# Designing a nanobody against Hyalangium histone acetyltransferase HPA2

The target is histone acetyltransferase HPA2 from Hyalangium, possibly a single domain of it.

Target sequence: MECAVELVDLALTPNNKDYTVLVADRDGTLVGYACFGPTPMTEGTYDLYWIASDPTVRGQGVGASLISGMEADMRRRGARVIRIETSATEAYGPTRGFYASMKYTEEARFRDFYKVGDDLIILAKRL

Starting nanobody, numbered sequentially along the chain: QVQLVESGGGLVQAGGSLRLSCAASGNFSSILLAGWYRQTPGSQRELVATILATNGDFAGNTNYVDSVKGRFTISGDNAKNTVYLQMSSLKPEDTAVYYCNLYVRLKDTGRKQGYWGQGTQVTVSS

A model of the two together, with the target as the first chain:
Amino acid sequence: MECAVELVDLALTPNNKDYTVLVADRDGTLVGYACFGPTPMTEGTYDLYWIASDPTVRGQGVGASLISGMEADMRRRGARVIRIETSATEAYGPTRGFYASMKYTEEARFRDFYKVGDDLIILAKRL
Amino acid sequence: QVQLVESGGGLVQAGGSLRLSCAASGNFSSILLAGWYRQTPGSQRELVATILATNGDFAGNTNYVDSVKGRFTISGDNAKNTVYLQMSSLKPEDTAVYYCNLYVRLKDTGRKQGYWGQGTQVTVSS
């Protein structure tokens, strides 16, 4: 089973925030999305703000397709670095494993950022 | 043509609650993805919460910015073409204009397109 990844047309947006939304479509049904954009006050740094997919299709390549589509768009826009913020806790372990499989590596860690025992991890990939 | 109207904002004391609504009307068959954003003067619009609709239902695939997790809940009712943001334990830092963004399937063409509301002010006094 395959899904199509497509950019959302936000041409009617009333603000100047450079958000980009990518959706994963399987046979007319949206099964996932990603929201990303350039990091303010930087040259060539981009954030993945969030990514999600229908739990029933987890592990079926939707996340990878969204990340690949996002990276392709970012490359076209001249991105140098992609940042992803995540939690160090056990509940986010599978998420960190997914990003590692997509060649993202830990760039920084802020201890106890969310609460005691729950660090913020900054993952990065250089393009 | 699709139009979105936000409502439910206002002035509330810290610790209080508000429920925002985003009602959509026009020539579309379904809402596919919805989001709430907020903006303070001089700042970029911040993404607050999103919800994905699967097969026309808002079945709980949600995400939230960390600062609102556990306090805000996004939901939707496709029969009413309306998306909600339930805000609890409000803090002065939540003061902003709140905008909804809906990604819809247009009736005539089947094309997918995003639309923004005009915004509703939320003010949280300390």
């Amino acid at each position: 089973m395959e899904c199509a990844v497509e950019l959302v047309d936000l041409a009617l947006t009333p603000n100047n925030k450079d958000y980009t939304v990518l959706v994963a479509d399987r046979d007319g049904t949206l099964v996932g999305y990603a929201c990303f954009g350039p990091t303010p006050m930087t040259e060539g740094t981009y954030d993945l703000y969030w990514i999600a997919s229908d739990p029933t299709v987890r592990g079926q390549g939707v996340g990878a397709s969204l990340i690949s589509g996002m990276e392709a768009d970012m490359r076209r826009r001249g991105a140098r670095v992609i940042r992803i913020e995540t939690s160090a806790t056990e509940a986010y372990g599978p998420t960190r494993g997914f990003y590692a499989s997509m060649k993202y590596t830990e760039e920084a860690r802020f201890r106890d950022f969310y609460k005691v025992g729950d660090d913020l991890i900054i993952l990065a990939k250089r393009l | 043509q699709v139009q979105l109207v936000e409502s439910g904002g206002g002035l509330v004391q810290a610790g209080g609650s508000l429920r925002l609504s985003c009602a959509a009307s026009g020539n579309f068959s379904s809402i596919l993805l919805a989001g709430w954003y907020r903006q303070t003067p001089g700042s970029q619009r911040e993404l607050v919460a999103t919800i994905l609709a699967t097969n026309g239902d808002f079945a709980g695939n949600t995400n939230y910015v960390d600062s609102v997790k556990g306090r805000f809940t996004i939901s939707g009712d496709n029969a009413k073409n309306t998306v909600y943001l339930q805000m609890s334990s409000l803090k002065p830092e939540d003061t902003a204009v709140y905008y909804c963004n809906l990604y819809v399937r247009l009736k005539d063409t089947g094309r997918k397109q995003g639309y923004w509301g005009q915004g509703t002010q939320v003010t949280v006094s300390s």

Nothing here was measured in the laboratory, and all structures and effects on binding are computational predictions.

## 1. p.Thr50Ile

The first variant replaces Thr50, in the binder's CDR2, with isoleucine. The starting design has no reliable placement on the target, so the threonine has no known partners.

Predicted binding is improved, and this becomes the best design so far. Ile50 rests against target Tyr33 and Trp50. Trading a hydroxyl for more hydrocarbon probably gives these aromatic rings a better surface to bury.

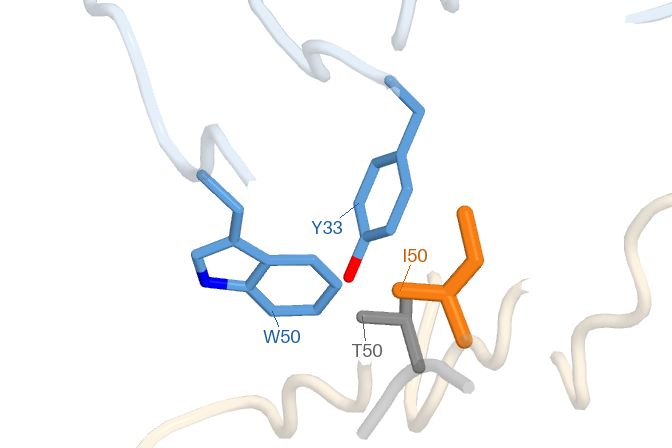
Close-up of p.Thr50Ile with target Tyr33 and Trp50, showing the old side chain in gray, the new one in orange and target residues in blue. The close-ups each come from a single predicted structure, whose polar contacts are dashed; the text goes by what most predictions agree on, which may be fewer bonds.

## 2. p.Leu32Glu

Binder Leu32, in CDR1, lies against target Leu30. This variant puts a negatively charged glutamate there.

Predicted binding is essentially unchanged, and leucine stays. Glu32 still touches target Leu30, perhaps through its methylene groups. Elsewhere, binder Gln44 gains a hydrogen bond to target Asp18 and binder Thr54 packs against target Asp54, while binder Lys112 loses its salt bridge to target Glu6. These shifts may cancel out.

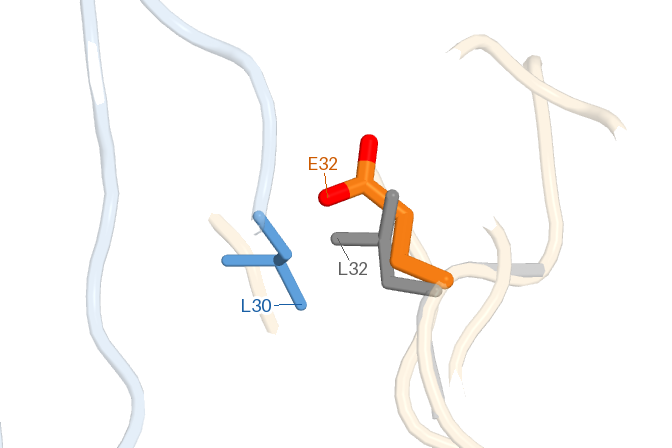
Close-up of p.Leu32Glu with target Leu30.

## 3. p.Thr54Pro

Proline takes the place of binder Thr54, a CDR2 residue that hydrogen bonds to target Asp54.

The substitution is predicted to destabilize the complex and is dropped. The binder no longer has a dependable position. Proline lacks both a hydroxyl and a backbone NH, so it cannot donate a hydrogen bond, and its ring may also distort the loop.

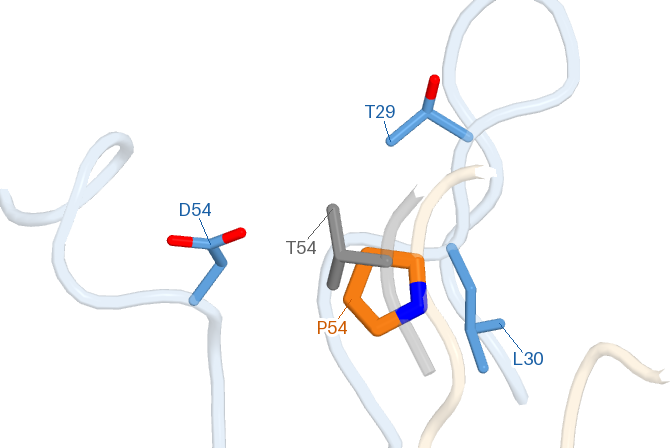
Close-up of p.Thr54Pro with target Thr29, Leu30 and Asp54.

## 4. p.Tyr103Gly

In CDR3, binder Tyr103 hydrogen bonds to target Glu6 and contacts target Val8 and Leu30. Glycine removes the whole side chain.

Predicted binding is reduced, so tyrosine is retained. No convincing arrangement of the complex emerges. The likely cost is the loss of both a polar anchor and a ring that covers nonpolar surface, with added backbone flexibility perhaps contributing.

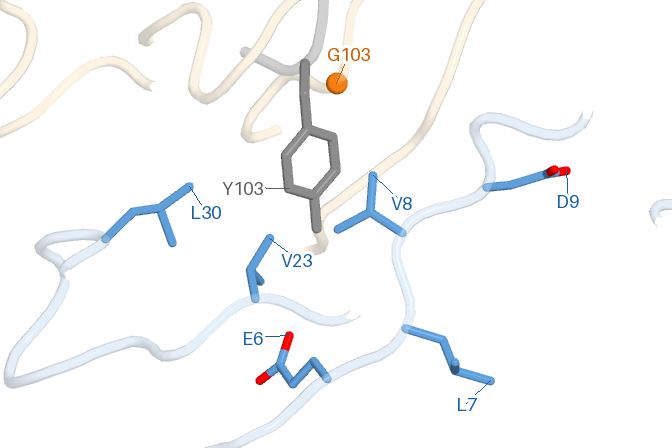
Close-up of p.Tyr103Gly with target Glu6, Val8, Leu30 and nearby residues.

## 5. p.Leu33Trp, p.Asn101Met and p.Lys112Arg

This variant changes CDR1 and CDR3 together. Binder Leu33 sits against target Tyr33, and binder Asn101 only grazes target Leu10. Binder Lys112 forms salt bridges with target Glu6 and Asp25 and touches target Leu30.

Predicted binding is greatly reduced, and the set is discarded. The binder's placement becomes uncertain. Tryptophan is far bulkier than leucine and might crowd the interface, but this variant cannot separate the effects of its substitutions.

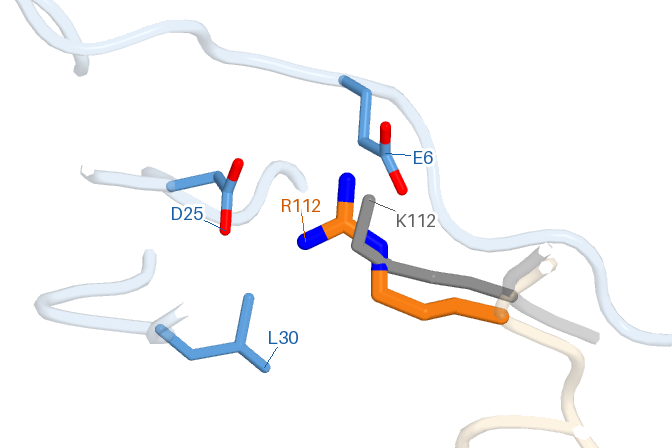
Close-up of p.Lys112Arg with target Glu6, Asp25 and Leu30.

## 6. p.Ile50Ser

Binder Ile50, which contacts target Tyr33 and Trp50, becomes a small, polar serine.

Serine is predicted to destabilize the complex, and isoleucine stays. As with the original threonine, the binder finds no reliable position. Both hydroxyl-bearing residues fall short of isoleucine, which suggests that this aromatic patch needs a larger nonpolar partner.

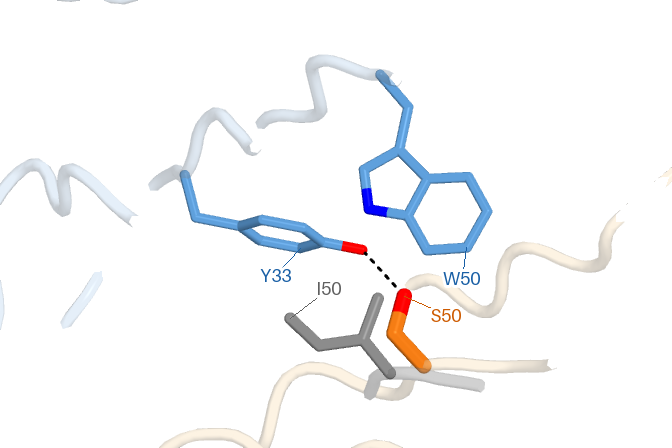
Close-up of p.Ile50Ser with target Tyr33 and Trp50.

## 7. p.Lys112Arg

Here arginine is the only substitution. It replaces binder Lys112, which pairs with target Glu6 and Asp25 and leans on target Leu30.

Predicted binding is greatly improved, making this the best design so far. Arg112 keeps the salt bridges and the Leu30 contact, and also packs against target Asp25. Its broad, flat guanidinium group can donate hydrogen bonds in several directions and probably spans the acidic side chains better than lysine's amine. The loss in variant 5 therefore likely came from one or both of the accompanying substitutions.

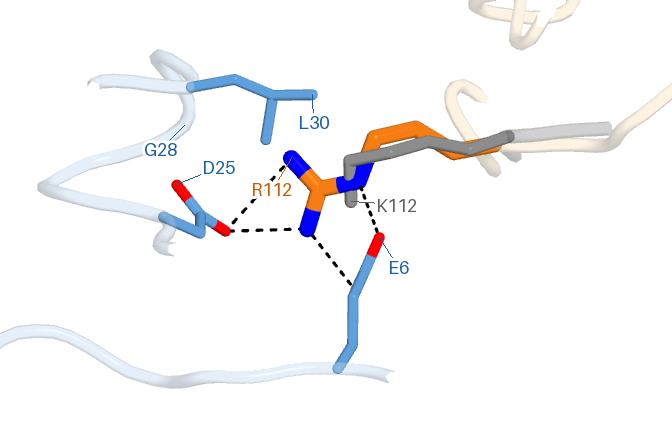
Close-up of p.Lys112Arg with target Glu6, Asp25, Gly28 and Leu30.

## 8. p.Gly114Ala

Binder Gly114, in CDR3, makes only glancing contact with target Leu12. Alanine adds a methyl group.

This leaves predicted binding about unchanged, and the variant is not carried forward. Ala114 brushes target Val8, Asp9 and Leu10 in a loop. There seems to be room for the methyl, but little for it to grip.

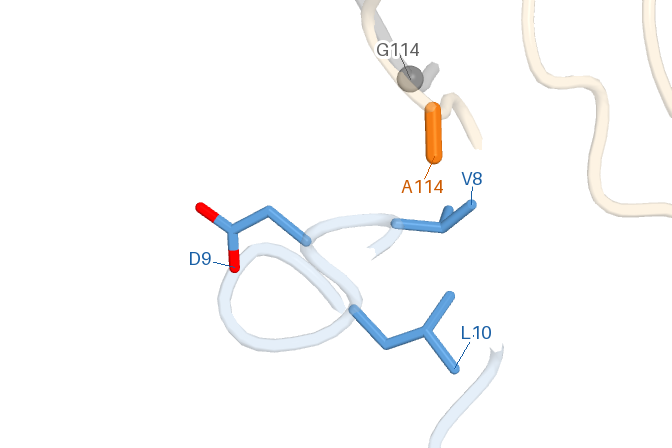
Close-up of p.Gly114Ala with target Val8, Asp9 and Leu10.

## 9. p.Arg112Phe

Phenylalanine replaces binder Arg112, which salt bridges to target Glu6 and Asp25 and lies against target Asp25 and Leu30.

The change is predicted to destabilize the complex strongly, so arginine remains. The binder loses its well-defined placement. A phenyl ring could in principle cover a leucine, but it offers the carboxylates neither charge nor hydrogen bond donors, which probably explains the loss.

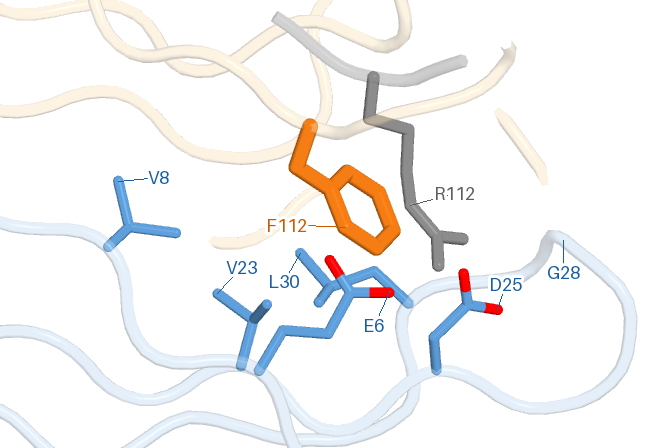
Close-up of p.Arg112Phe with target Glu6, Asp25, Leu30 and nearby residues.

## 10. p.Tyr103Gln

Glutamine, polar and flexible, replaces binder Tyr103 and its contacts with target Glu6, Val8 and Leu30.

Predicted binding is sharply reduced, and the variant is set aside. Gln103 just skims target Val8, with no hold on Glu6 or Leu30. Binder Asn61 swaps its backbone hydrogen bond to target Tyr33 for a bond to the backbone of target Ser53, and binder Arg105 packs against target Gly28. Hydrogen bonding ability alone appears insufficient without tyrosine's reach and flat ring.

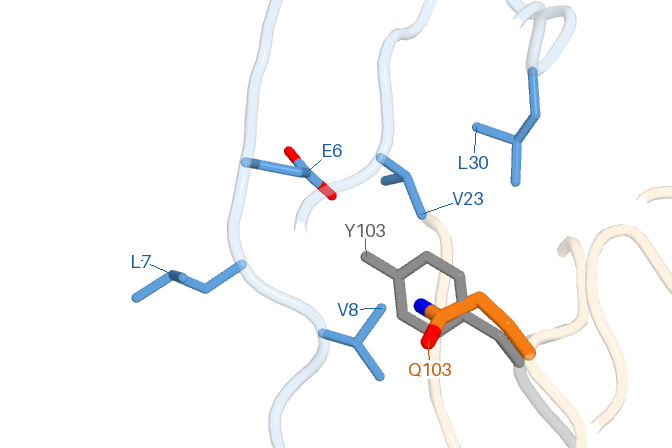
Close-up of p.Tyr103Gln with target Glu6, Val8, Leu30 and nearby residues.

## 11. p.Tyr103Val

This variant puts a nonpolar valine at binder Tyr103, the residue linking target Glu6 with target Val8 and Leu30.

Valine is predicted to destabilize the complex severely and is not kept. The binder cannot be placed with confidence. Valine is short and has no side-chain donor for Glu6. Taken with glycine and glutamine, the result suggests that the site rewards tyrosine's combination of a long nonpolar body and a polar tip.

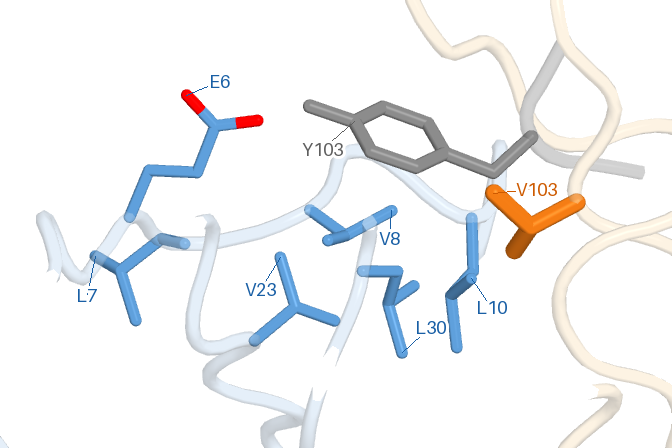
Close-up of p.Tyr103Val with target Glu6, Val8, Leu30 and nearby residues.

## 12. p.Asn55Tyr, p.Arg105Asn and p.Gly114Ala

Binder Asn55, in CDR2, lightly touches target Thr29. In CDR3, binder Arg105 hydrogen bonds to the backbone of target Gly28, and binder Gly114 grazes target Leu12. All three are replaced.

Together the substitutions are predicted to stabilize the complex, and all enter the best design so far. Tyr55 lies against target Thr29, Asn105 has no persistent target partner, and Ala114 brushes target Val8 and Asp9. Binder Arg45 loses contact with target Thr13, and binder Thr54 loses its hydrogen bond to target Asp54.

The larger surface of tyrosine is a plausible source of the gain, and alanine alone made little difference in variant 8. However, neither Tyr55 nor Asn105 is tested separately, so the credit belongs to the set.

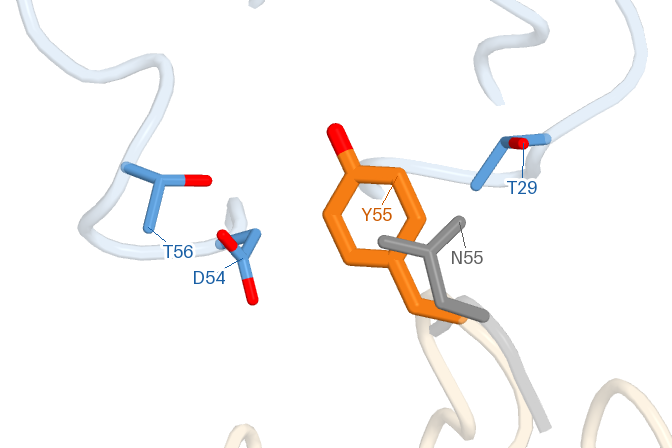
Close-up of p.Asn55Tyr with target Thr29, Asp54 and Thr56.

## 13. p.Leu32Val, p.Thr54Tyr and p.Arg112Phe

Each CDR receives a substitution. Binder Leu32 contacts target Leu30, while binder Thr54 now hydrogen bonds to the Leu30 backbone and rests on target Asp54. Binder Arg112 pairs with target Glu6 and Asp25, touches Leu30 and hydrogen bonds to the backbone of target Gly28.

Predicted binding is greatly reduced, and none of the changes is adopted. No trustworthy binding position remains. Phe112 alone caused a large loss in variant 9 and could account for this one, leaving the effects of Val32 and Tyr54 unknown.

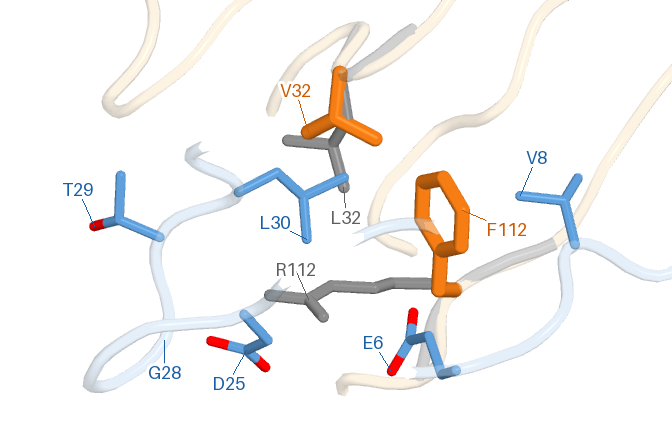
Close-up of p.Arg112Phe and p.Leu32Val, overlaid on the earlier design's pose, with target Glu6, Asp25, Leu30 and nearby residues.

## 14. p.Leu52Phe

Binder Leu52, in CDR2, lies along a target strand, touching Leu30, Val31, Gly32 and Tyr33. Phenylalanine is larger and more rigid.

The substitution is predicted to destabilize the complex markedly, and leucine stays. Phe52 keeps those contacts and reaches target Ser53. Binder Thr54 regains its hydrogen bond to target Asp54, and binder Trp116 meets target Leu12. In the binder's framework, however, Gln44 loses contact with target Asn15 and Lys17, and Arg45 loses its backbone hydrogen bond to Asn15. The ring may shift the whole binder enough to loosen this separate patch.

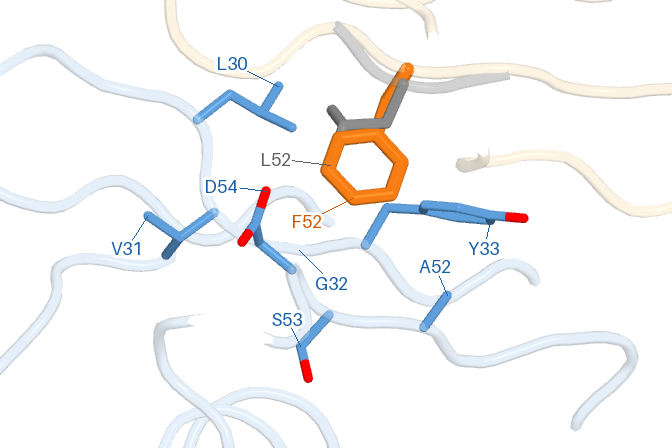
Close-up of p.Leu52Phe with target Leu30 through Tyr33 and Ala52 through Asp54.

## 15. p.Leu33Trp, p.Ile50Leu and p.Leu52Tyr

All three binder residues replaced here contact target Tyr33. Ile50 also touches target Trp50, and Leu52 also covers target Leu30, Val31 and Gly32.

Predicted binding is heavily reduced, so the best design so far stands. The complex has no reliable arrangement. Adding large rings around the same tyrosine may overfill the space, consistent with variants 5 and 14, although no single substitution can be blamed.

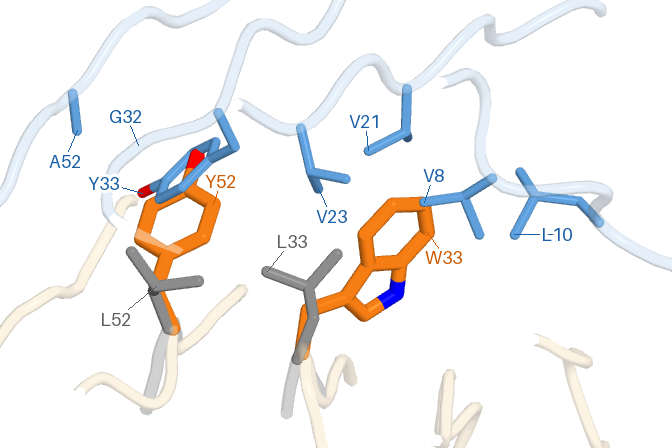
Close-up of p.Leu52Tyr and p.Leu33Trp, overlaid on the earlier design's pose, with target Val21, Val23, Gly32, Tyr33 and nearby residues.

## 16. p.Leu33Phe

Binder Leu33, which rests on target Tyr33, is changed to phenylalanine.

This is predicted to destabilize the complex substantially and is not retained. Phe33 keeps the Tyr33 contact and extends to target Val21 and Val23. Meanwhile, binder Gln44 parts from target Asn15, and binder Arg45 loses its backbone hydrogen bonds to target Asn15 and Lys17. As with Phe52, extra local packing seems to come at the expense of the framework's fit.

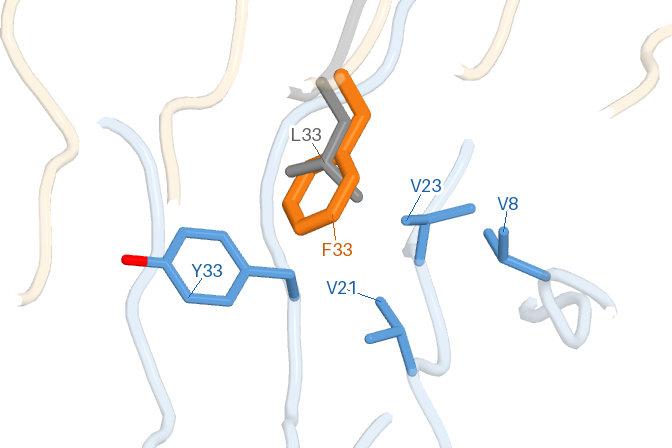
Close-up of p.Leu33Phe with target Val8, Val21, Val23 and Tyr33.

## 17. p.Leu52Val

Valine shortens binder Leu52, whose contacts run from target Leu30 to Tyr33.

With valine, predicted binding is reduced, and leucine is again kept. Val52 reaches only target Tyr33. Binder Leu33 loses that tyrosine, and binder Leu47 and Asn61 lose their backbone hydrogen bonds to target Tyr19 and Tyr33, respectively. New contacts from binder Ile50 to target Val21 and from binder Val65 to target Trp50 apparently do not compensate. Since smaller and larger side chains both fare worse, leucine probably matches the available space.

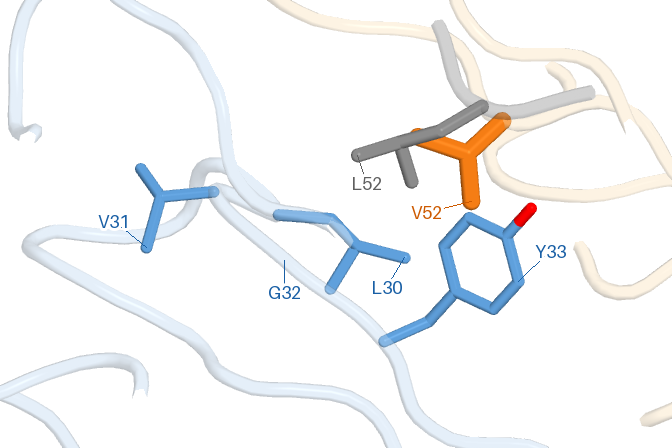
Close-up of p.Leu52Val with target Leu30, Val31, Gly32 and Tyr33.

## 18. p.Leu32Met, p.Leu52Val and p.Asn101Ile

Before substitution, binder Leu32 touches target Leu30, binder Leu52 spans target Leu30 to Tyr33, and binder Asn101 skims target Leu10.

The combination is predicted to destabilize the complex strongly and is dropped. Met32 keeps the Leu30 contact, Val52 touches only target Leu30 and Tyr33, and Ile101 packs against target Leu10. Binder Ile50 gains target Val21, but binder Leu33 loses target Tyr33 and binder Gln44 loses target Asn15 and Asn16. Val52 likely contributes, given variant 17, but the contacts do not clearly explain the larger loss here.

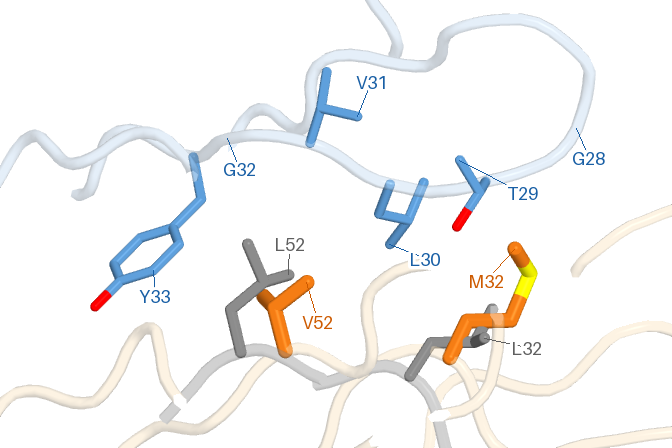
Close-up of p.Leu52Val and p.Leu32Met with target Gly28 through Tyr33.

## The final design and what the target favors

The best design overall is variant 12, which carries p.Thr50Ile, p.Asn55Tyr, p.Arg105Asn, p.Lys112Arg and p.Gly114Ala. Its predicted binding is greatly improved over the start, though confidence in the modelled interface is only moderate.

Final sequence: QVQLVESGGGLVQAGGSLRLSCAASGNFSSILLAGWYRQTPGSQRELVAIILATYGDFAGNTNYVDSVKGRFTISGDNAKNTVYLQMSSLKPEDTAVYYCNLYVNLKDTGRRQAYWGQGTQVTVSS

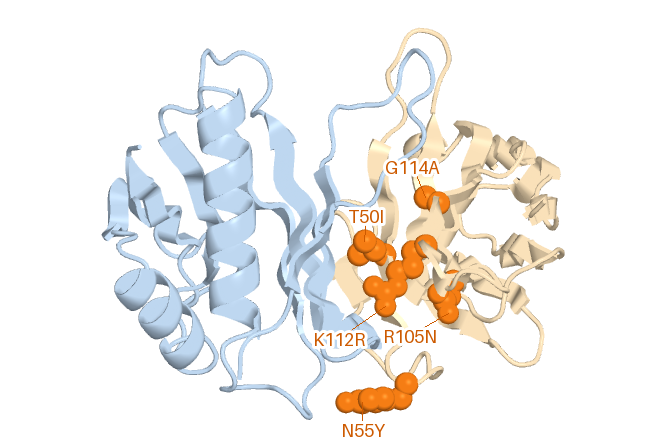
The whole final complex, with the target in pale blue, the binder in pale orange and side chains that differ from the start as orange spheres.

At target Glu6 and Asp25, the predictions favor a positive charge from binder position 112, with arginine well ahead of lysine. Binder position 103 is best served by tyrosine, which bonds to Glu6 while covering target Val8 and Leu30.

Around target Tyr33 and Trp50 and the strand from Leu30, they favor medium-sized aliphatic side chains: binder Leu33, Ile50 and Leu52. Nearby, binder Thr54 supplies a hydrogen bond, and Tyr55 covers target Thr29, although its individual value is unproven. Binder positions 32 and 114 appear more tolerant, accepting glutamate and alanine, respectively.

The binder's framework also carries the modelled interface. Gln44 and Arg45 hold the target loop from Asn15 to Lys17, Tyr37 and Leu47 meet target Tyr19, and Asn61 and Asn63 hydrogen bond to target Tyr33.

The predictions argue against aromatic rings at binder positions 33, 52 and 112, small polar residues at 50, valine at 52, proline at 54, and giving up Tyr103. They favor side chains that fill their own site while leaving the framework's backbone hydrogen bonds intact.